The starting design is a 120-residue nanobody that meets its target mainly through CDR3, with a little help from CDR1. That target is a ribosomal protein L11 methyltransferase from a termite gut metagenome, possibly just one domain of it. All structures and binding outcomes here are computer predictions, not measurements.

Target: MNYLEFTFHTIPSTEIIHDVLSAVLGEVGFDSFMEHECGIKGYIPKEAFNKEAMEEALRDFPLDDVRISYIWQEAEDKDWNEEWEKNRQ

Starting nanobody: QVQLVESGGGLVQAGGSLRLSCAASGSISSPYSMGWYRQAPGKQREVVATSLSSGLTFYADSVKGRFTISRDNDKNTVDLQMNNLKPEDTADYYCRAGVRIGPGIRRSYWGQGTQVTVSS

Predicted complex (target, then binder):
């Protein structure tokens, strides 16, 4: 089972915004979160991920004057596996 | 295991009051957040009020001055006092607890919801 890792940044960056963001993302399939500078990281199984559902939830974010941006990667990044193999030599 | 049980919903006339209660049961370490969200038919779930372990309290603009959130950490409960209710407050109200499940790792738990209907 493979996960996607999203790194979300918010402007402004406040505890309330991050708390509400994690609640909103939970409704579209994210099952866990990690603290992150100026945002949060969120984790979602690949088979549960729906990009349009996530982006709709972010567009309809219930707090005013909040900008949310993100980048993402696979949790089983093939480069990560290669790093592990290299480091074992 | 965390279970949240809401109570206090119902039908009320505009201008009336209701008090929602949410009790967390089972083994729960201090949630970093306890709060109330609501969802009207065909709409996205929205935050109503939330109380963070840091001491911060938040209210949506649409409910400020009318709703008051309170927590009892000894009983692991969170209540929402709703005064001067309006038809626009009609929704399913959900209790949420944000809980730490590991080092720096957080998860949301939700109650089943309680219906509030405000008639004009």

Numbering runs sequentially along each chain, without an antibody scheme. In CDR3, G104 and R106 form backbone hydrogen bonds with E35 and F33 of a target strand, and R106 adds a salt bridge to E35. On a target helix, the nanobody's Y32 rests against D19 and its R96 against A23. This design is the first incumbent, the best so far, on which each candidate is built and against which it is judged.

The first candidate carries G104D in CDR3, and predicted affinity falls sharply. The glycine bonds backbone to backbone with the target's E35, whereas the mutant has no reliable docked position. Aspartate may restrict a backbone that needs glycine's freedom, and it brings negative charge toward an acidic partner.

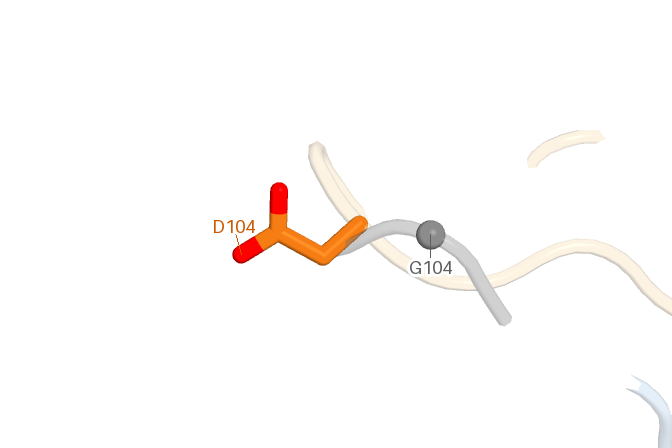
G104D, with no target residue near enough to draw; close-ups show the old side chain in gray, the new one in orange and target residues in blue. Here and below, any dashes link polar atoms that lie close in one sampled model; the text goes by what most predictions agree on, which may be fewer bonds.

R107G, further along CDR3, also brings a steep fall in predicted affinity. The arginine only brushes the target's D31 and S32, yet without it no convincing complex emerges. Its positive charge may matter near this acidic surface, or glycine may leave the loop too loose.

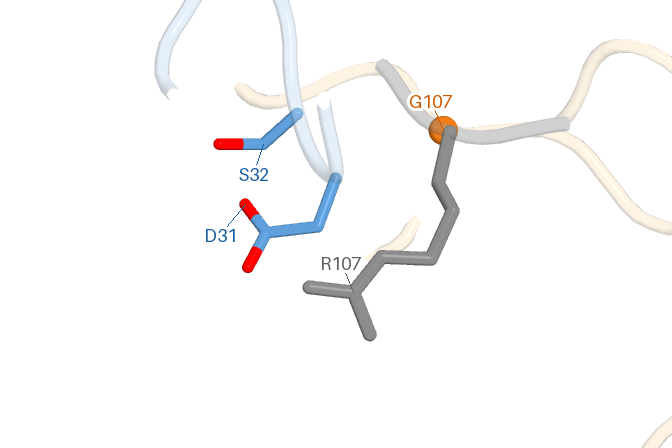
R107G beside target residues D31 and S32.

Next, S54D in CDR2 joins I105M and R107D in CDR3, and predicted affinity drops heavily. In the incumbent, S54 has no lasting contact, I105 grazes the target's F33 and M34, and R107 lies by its D31 and S32. The candidate cannot be placed with confidence. Reversing the charge beside D31 is a plausible cause, though the three mutations cannot be separated.

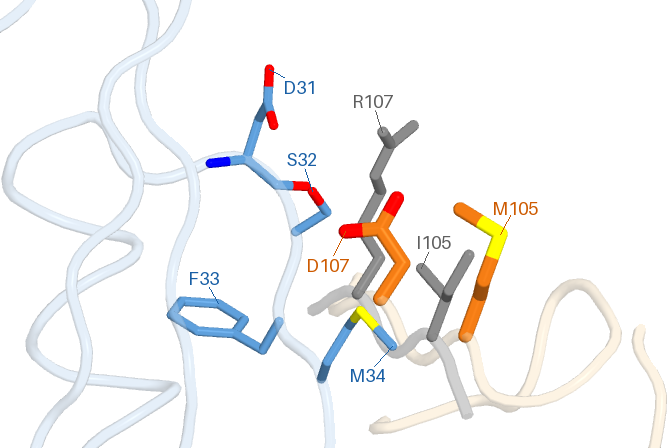
I105M and R107D with target residues D31, S32, F33 and M34.

With Y32F in CDR1, T50D in CDR2 and I105V in CDR3, predicted affinity falls. The new phenylalanine extends the tyrosine's contact with the target's D19 to S22 and A23, while the smaller valine keeps only a faint touch on the target's F33. Position 50, previously without a steady partner, now holds a negative charge near the target's E27. That repulsion could outweigh the extra packing.

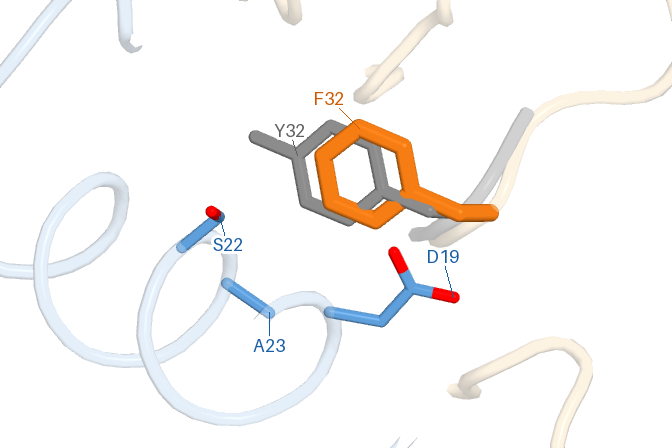
Y32F with target residues D19, S22 and A23.

Combining Y32L and S33A in CDR1 with R106Y in CDR3 sends predicted affinity far down. The nanobody's S33 has no steady contact to lose, but its Y32 leans on the target's D19, and R106 grips the target strand at F33 and E35. The mutant's placement is uncertain. Tyrosine cannot replace the salt bridge to E35, which makes R106Y a natural suspect.

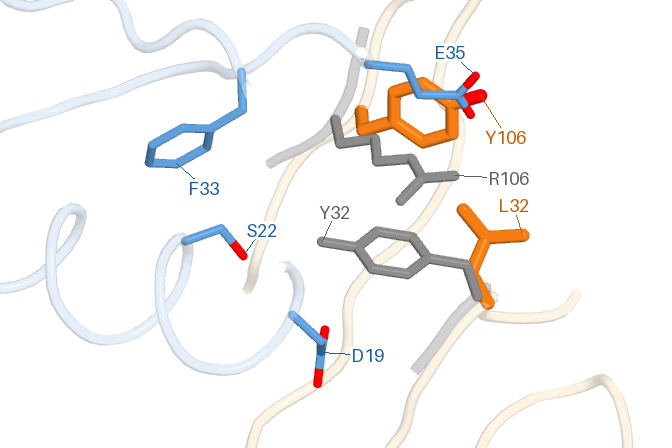
R106Y and Y32L with target residues D19, S22, F33 and E35.

S53R, alone in CDR2, lowers predicted affinity. Neither serine nor arginine holds a steady contact with the target, so the contacts leave this result unexplained. Adding positive charge is evidently not enough in itself, even against an acidic target.

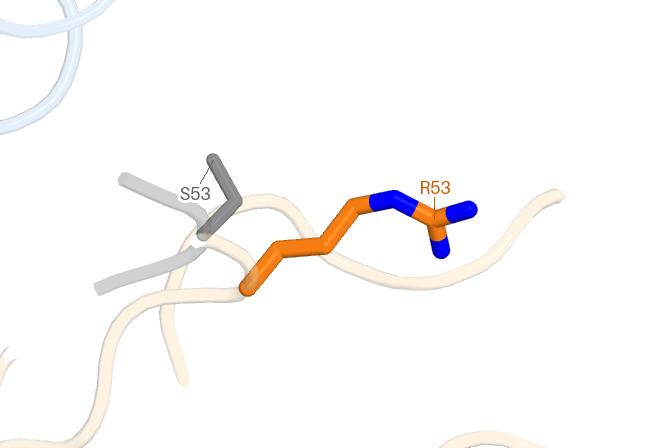
S53R, with no target residue close enough to be drawn.

Predicted affinity also falls with R107F. The ring packs against the target's D31 and S32, which the arginine only skims. Closer contact need not be better contact: these are polar residues, and a charged, hydrogen-bonding side chain probably suits them better than a greasy one.

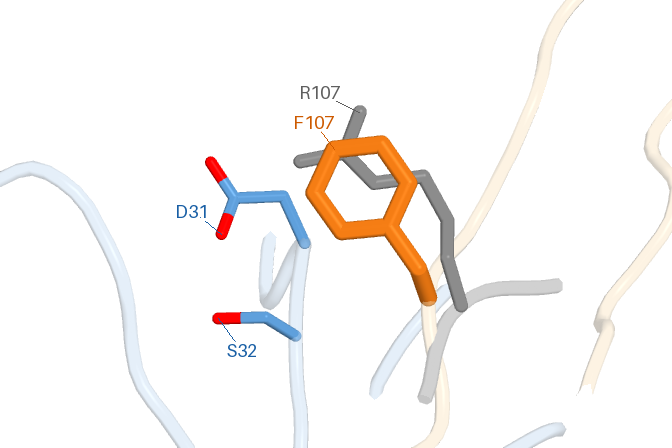
R107F next to the target's D31 and S32.

The next candidate carries T50I in CDR2, and predicted affinity rises. Where threonine has no steady partner, isoleucine packs against I16 on the target helix, and the framework's W110 gains a hydrogen bond to the target's E27. Isoleucine keeps threonine's branched shape but trades its hydroxyl for more hydrocarbon, a likely match for the nonpolar I16. This candidate becomes the incumbent, and T50I is carried forward.

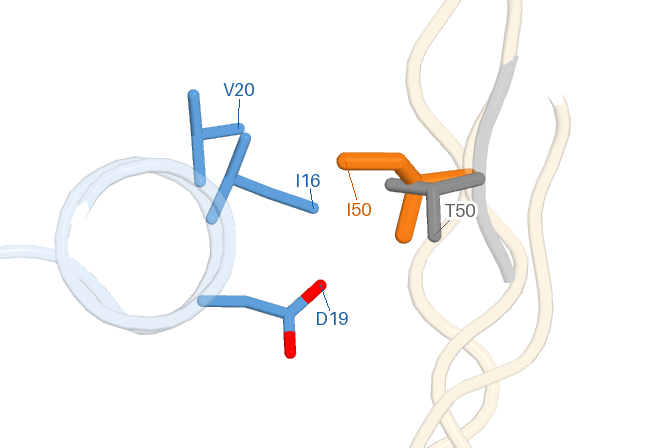
T50I with target residues I16, D19 and V20.

I105F in CDR3 makes predicted affinity plunge. The isoleucine lightly touches the target's S32, F33 and M34, and with phenylalanine the nanobody finds no dependable binding position. Position 105 sits between the two residues that bond to the target's backbone, so a bulky ring may disturb how this stretch lies.

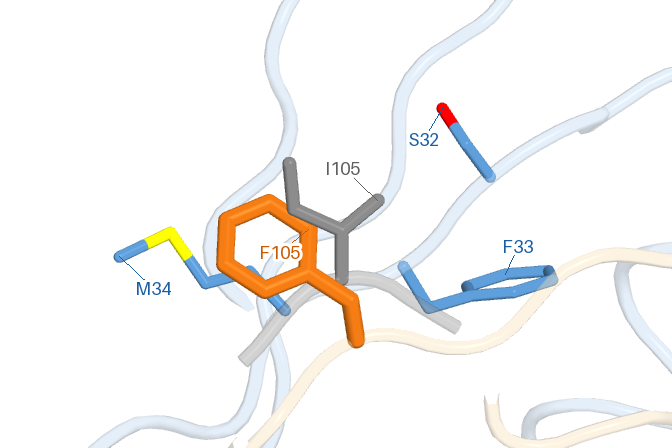
I105F alongside target residues S32, F33 and M34.

Three CDR3 mutations, R96K, G104A and R106L, together cause a large fall in predicted affinity. In the current incumbent, R96 forms a salt bridge with the target's D19, hydrogen bonds to S22 and packs on A23, while G104 and R106 hold the target strand. The candidate yields no trustworthy complex. Lysine has fewer hydrogen-bonding options than arginine, alanine constrains the backbone, and leucine cannot pair with E35's charge; any of these could contribute.

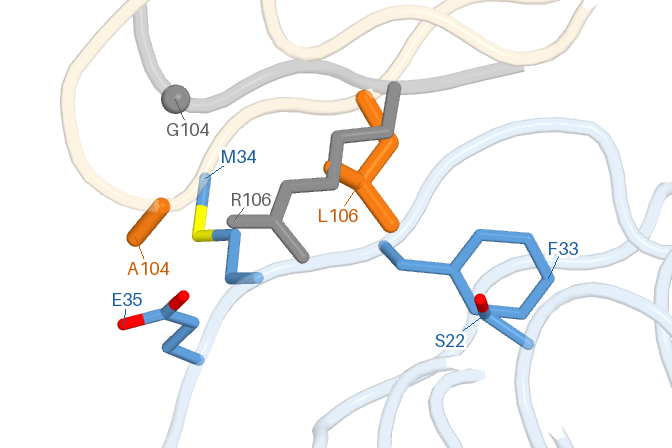
R106L and G104A with target residues S22, F33, M34 and E35.

With R107L, predicted affinity again falls steeply. Here the incumbent's arginine hydrogen bonds to the backbone of the target's D31, and the leucine version cannot be positioned reliably. Glycine, phenylalanine and leucine have each lost as single mutations, which suggests that arginine's charged, polar tip matters more than bulk alone.

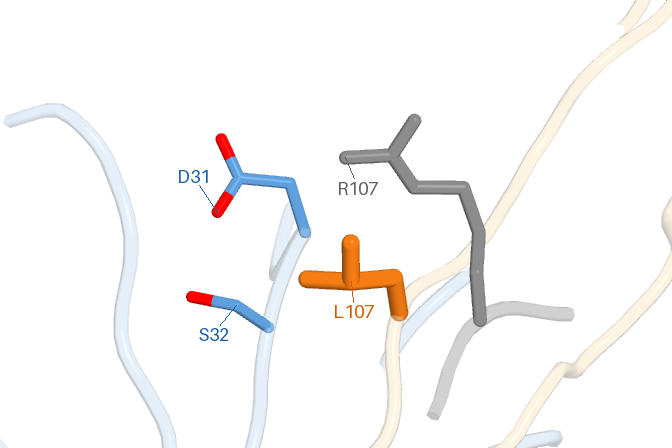
R107L near the target's D31 and S32.

S54D in CDR2, with G102E and S108N in CDR3, leaves predicted affinity about level. Asparagine 108 hydrogen bonds to the backbone of the target's S22, where serine only grazes S22 and A23. Meanwhile, position 54 goes from a light touch on the target's E15 to a like-charge encounter with it, and position 102 stays out of steady contact. A gain and a penalty may be cancelling. The incumbent stays.

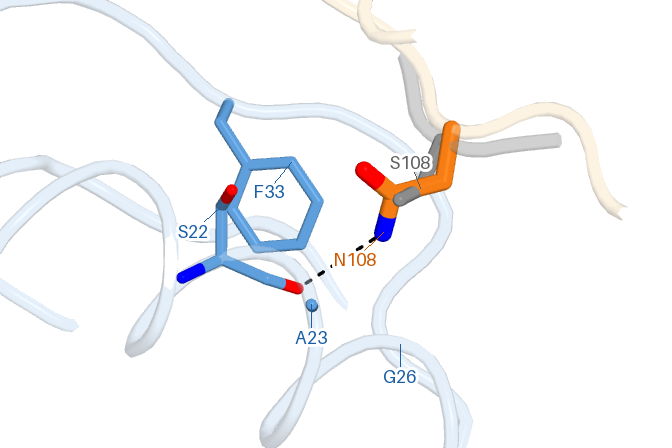
S108N with target residues S22, A23, G26 and F33.

Another candidate changes all three loops with Y32E, L52N and P103L, and predicted affinity is much lower. In the incumbent, L52 packs on the target's E15 and I16, Y32 just reaches its D19 and S22, and P103 has no steady partner. The mutant's docking is unresolved. Losing nonpolar cover over I16, adding an acid near D19 and removing a loop-stiffening proline are all possible costs.

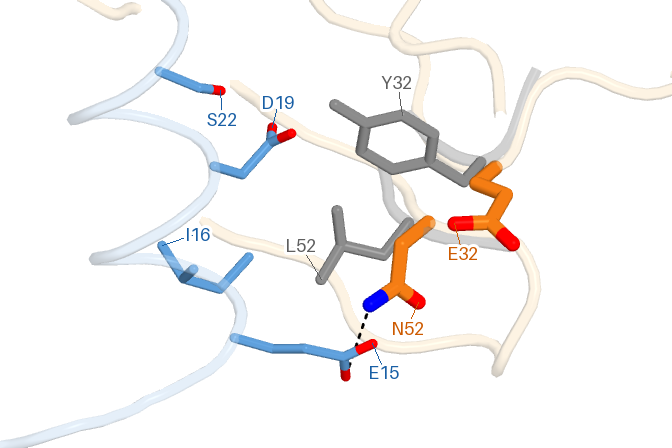
L52N and Y32E with target residues E15, I16, D19 and S22.

When L56Y in CDR2 accompanies I101V and S108N in CDR3, predicted affinity rises. Positions 56 and 101 have no steady target contact before or after, while N108 again reaches the backbone of the target's S22. Elsewhere, R107 now packs on the target's S32, and R96 gives up its hydrogen bond to S22. Asparagine's longer reach and amide group offer the most visible explanation, but S108N is never tested alone. All three mutations pass into the new incumbent.

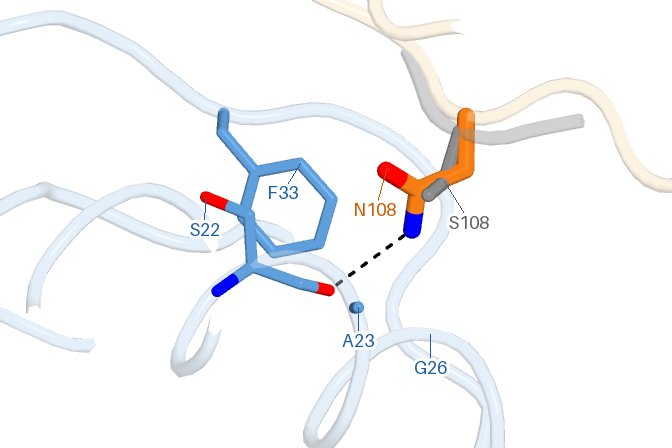
S108N and the surrounding target residues S22, A23, G26 and F33.

S33N in CDR1, F58Y in CDR2 and G104N in CDR3 together lower predicted affinity. Several contacts look as good or better: position 33 keeps its hydrogen bond to the target's D19 and adds packing, and Y58 covers the target's I16 and L63 just as phenylalanine does. The nanobody's L52 also picks up D19, and R96 regains its bond to S22. However, N104 loses the backbone hydrogen bond to E35 and merely skims the target strand. That may be the decisive loss, since every candidate that replaces G104 fares worse.

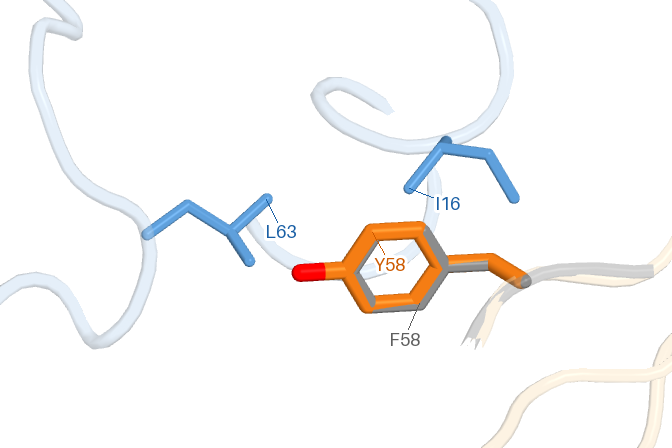
F58Y with target residues I16 and L63.

With S54D, G102E and I105F, predicted affinity falls a long way. Position 54 shifts its faint contact from the target's E15 to I16, and position 102 still has no steady partner. F105 packs on the target's F33 and M34 more fully than isoleucine does, but the framework's V47 loses contact with the target's P62, and R107 no longer packs on S32. The ring may be making room for itself at the expense of the wider fit, consistent with the large loss from I105F alone.

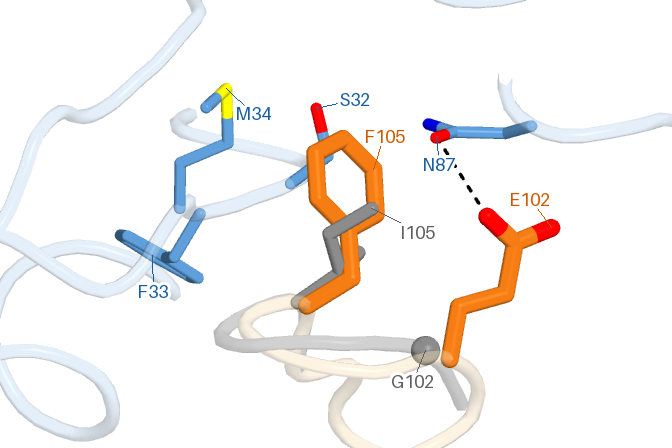
I105F and G102E with target residues S32, F33, M34 and N87.

The best design overall is therefore the one carrying T50I, L56Y, I101V and S108N. Its predicted affinity is far above that of the start, and its interface is modelled with confidence.

Final nanobody: QVQLVESGGGLVQAGGSLRLSCAASGSISSPYSMGWYRQAPGKQREVVAISLSSGYTFYADSVKGRFTISRDNDKNTVDLQMNNLKPEDTADYYCRAGVRVGPGIRRNYWGQGTQVTVSS

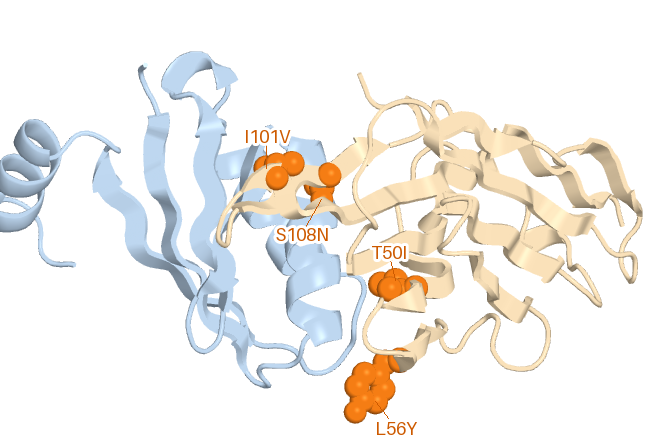
The whole final complex, with the target in pale blue, the nanobody in pale orange and the side chains that differ from the start as orange spheres.

Along the target's F33 to E35 strand, the predictions favor keeping CDR3 as it is: glycine at 104 and arginine at 106 for the backbone bonds and the E35 salt bridge, isoleucine between them, and arginine at 107 beside the target's D31 and S32. Around the target's I16, they favor nonpolar side chains, with I50, L52 and F58 sharing the cover and F58 also reaching L63. Of these, I50 is the one gain shown by a single mutation.

The polar part of the target helix appears to want charged or hydrogen-bonding partners: the nanobody's R96 and S33 for D19, and probably N108 for the backbone of S22. The framework completes the modelled interface, though it is never mutated here. Its Y37 and W110 rest on the target's A23, Q44 on D60 and V47 on P62, while R45 forms a salt bridge with E27.

The predictions argue against replacing G104 or R107, putting a bulky ring at 105 and, less directly, placing acids near the target's E15, D19, E27, D31 or E35. They favor adding well-matched contacts on the helix while leaving the grip on the strand undisturbed.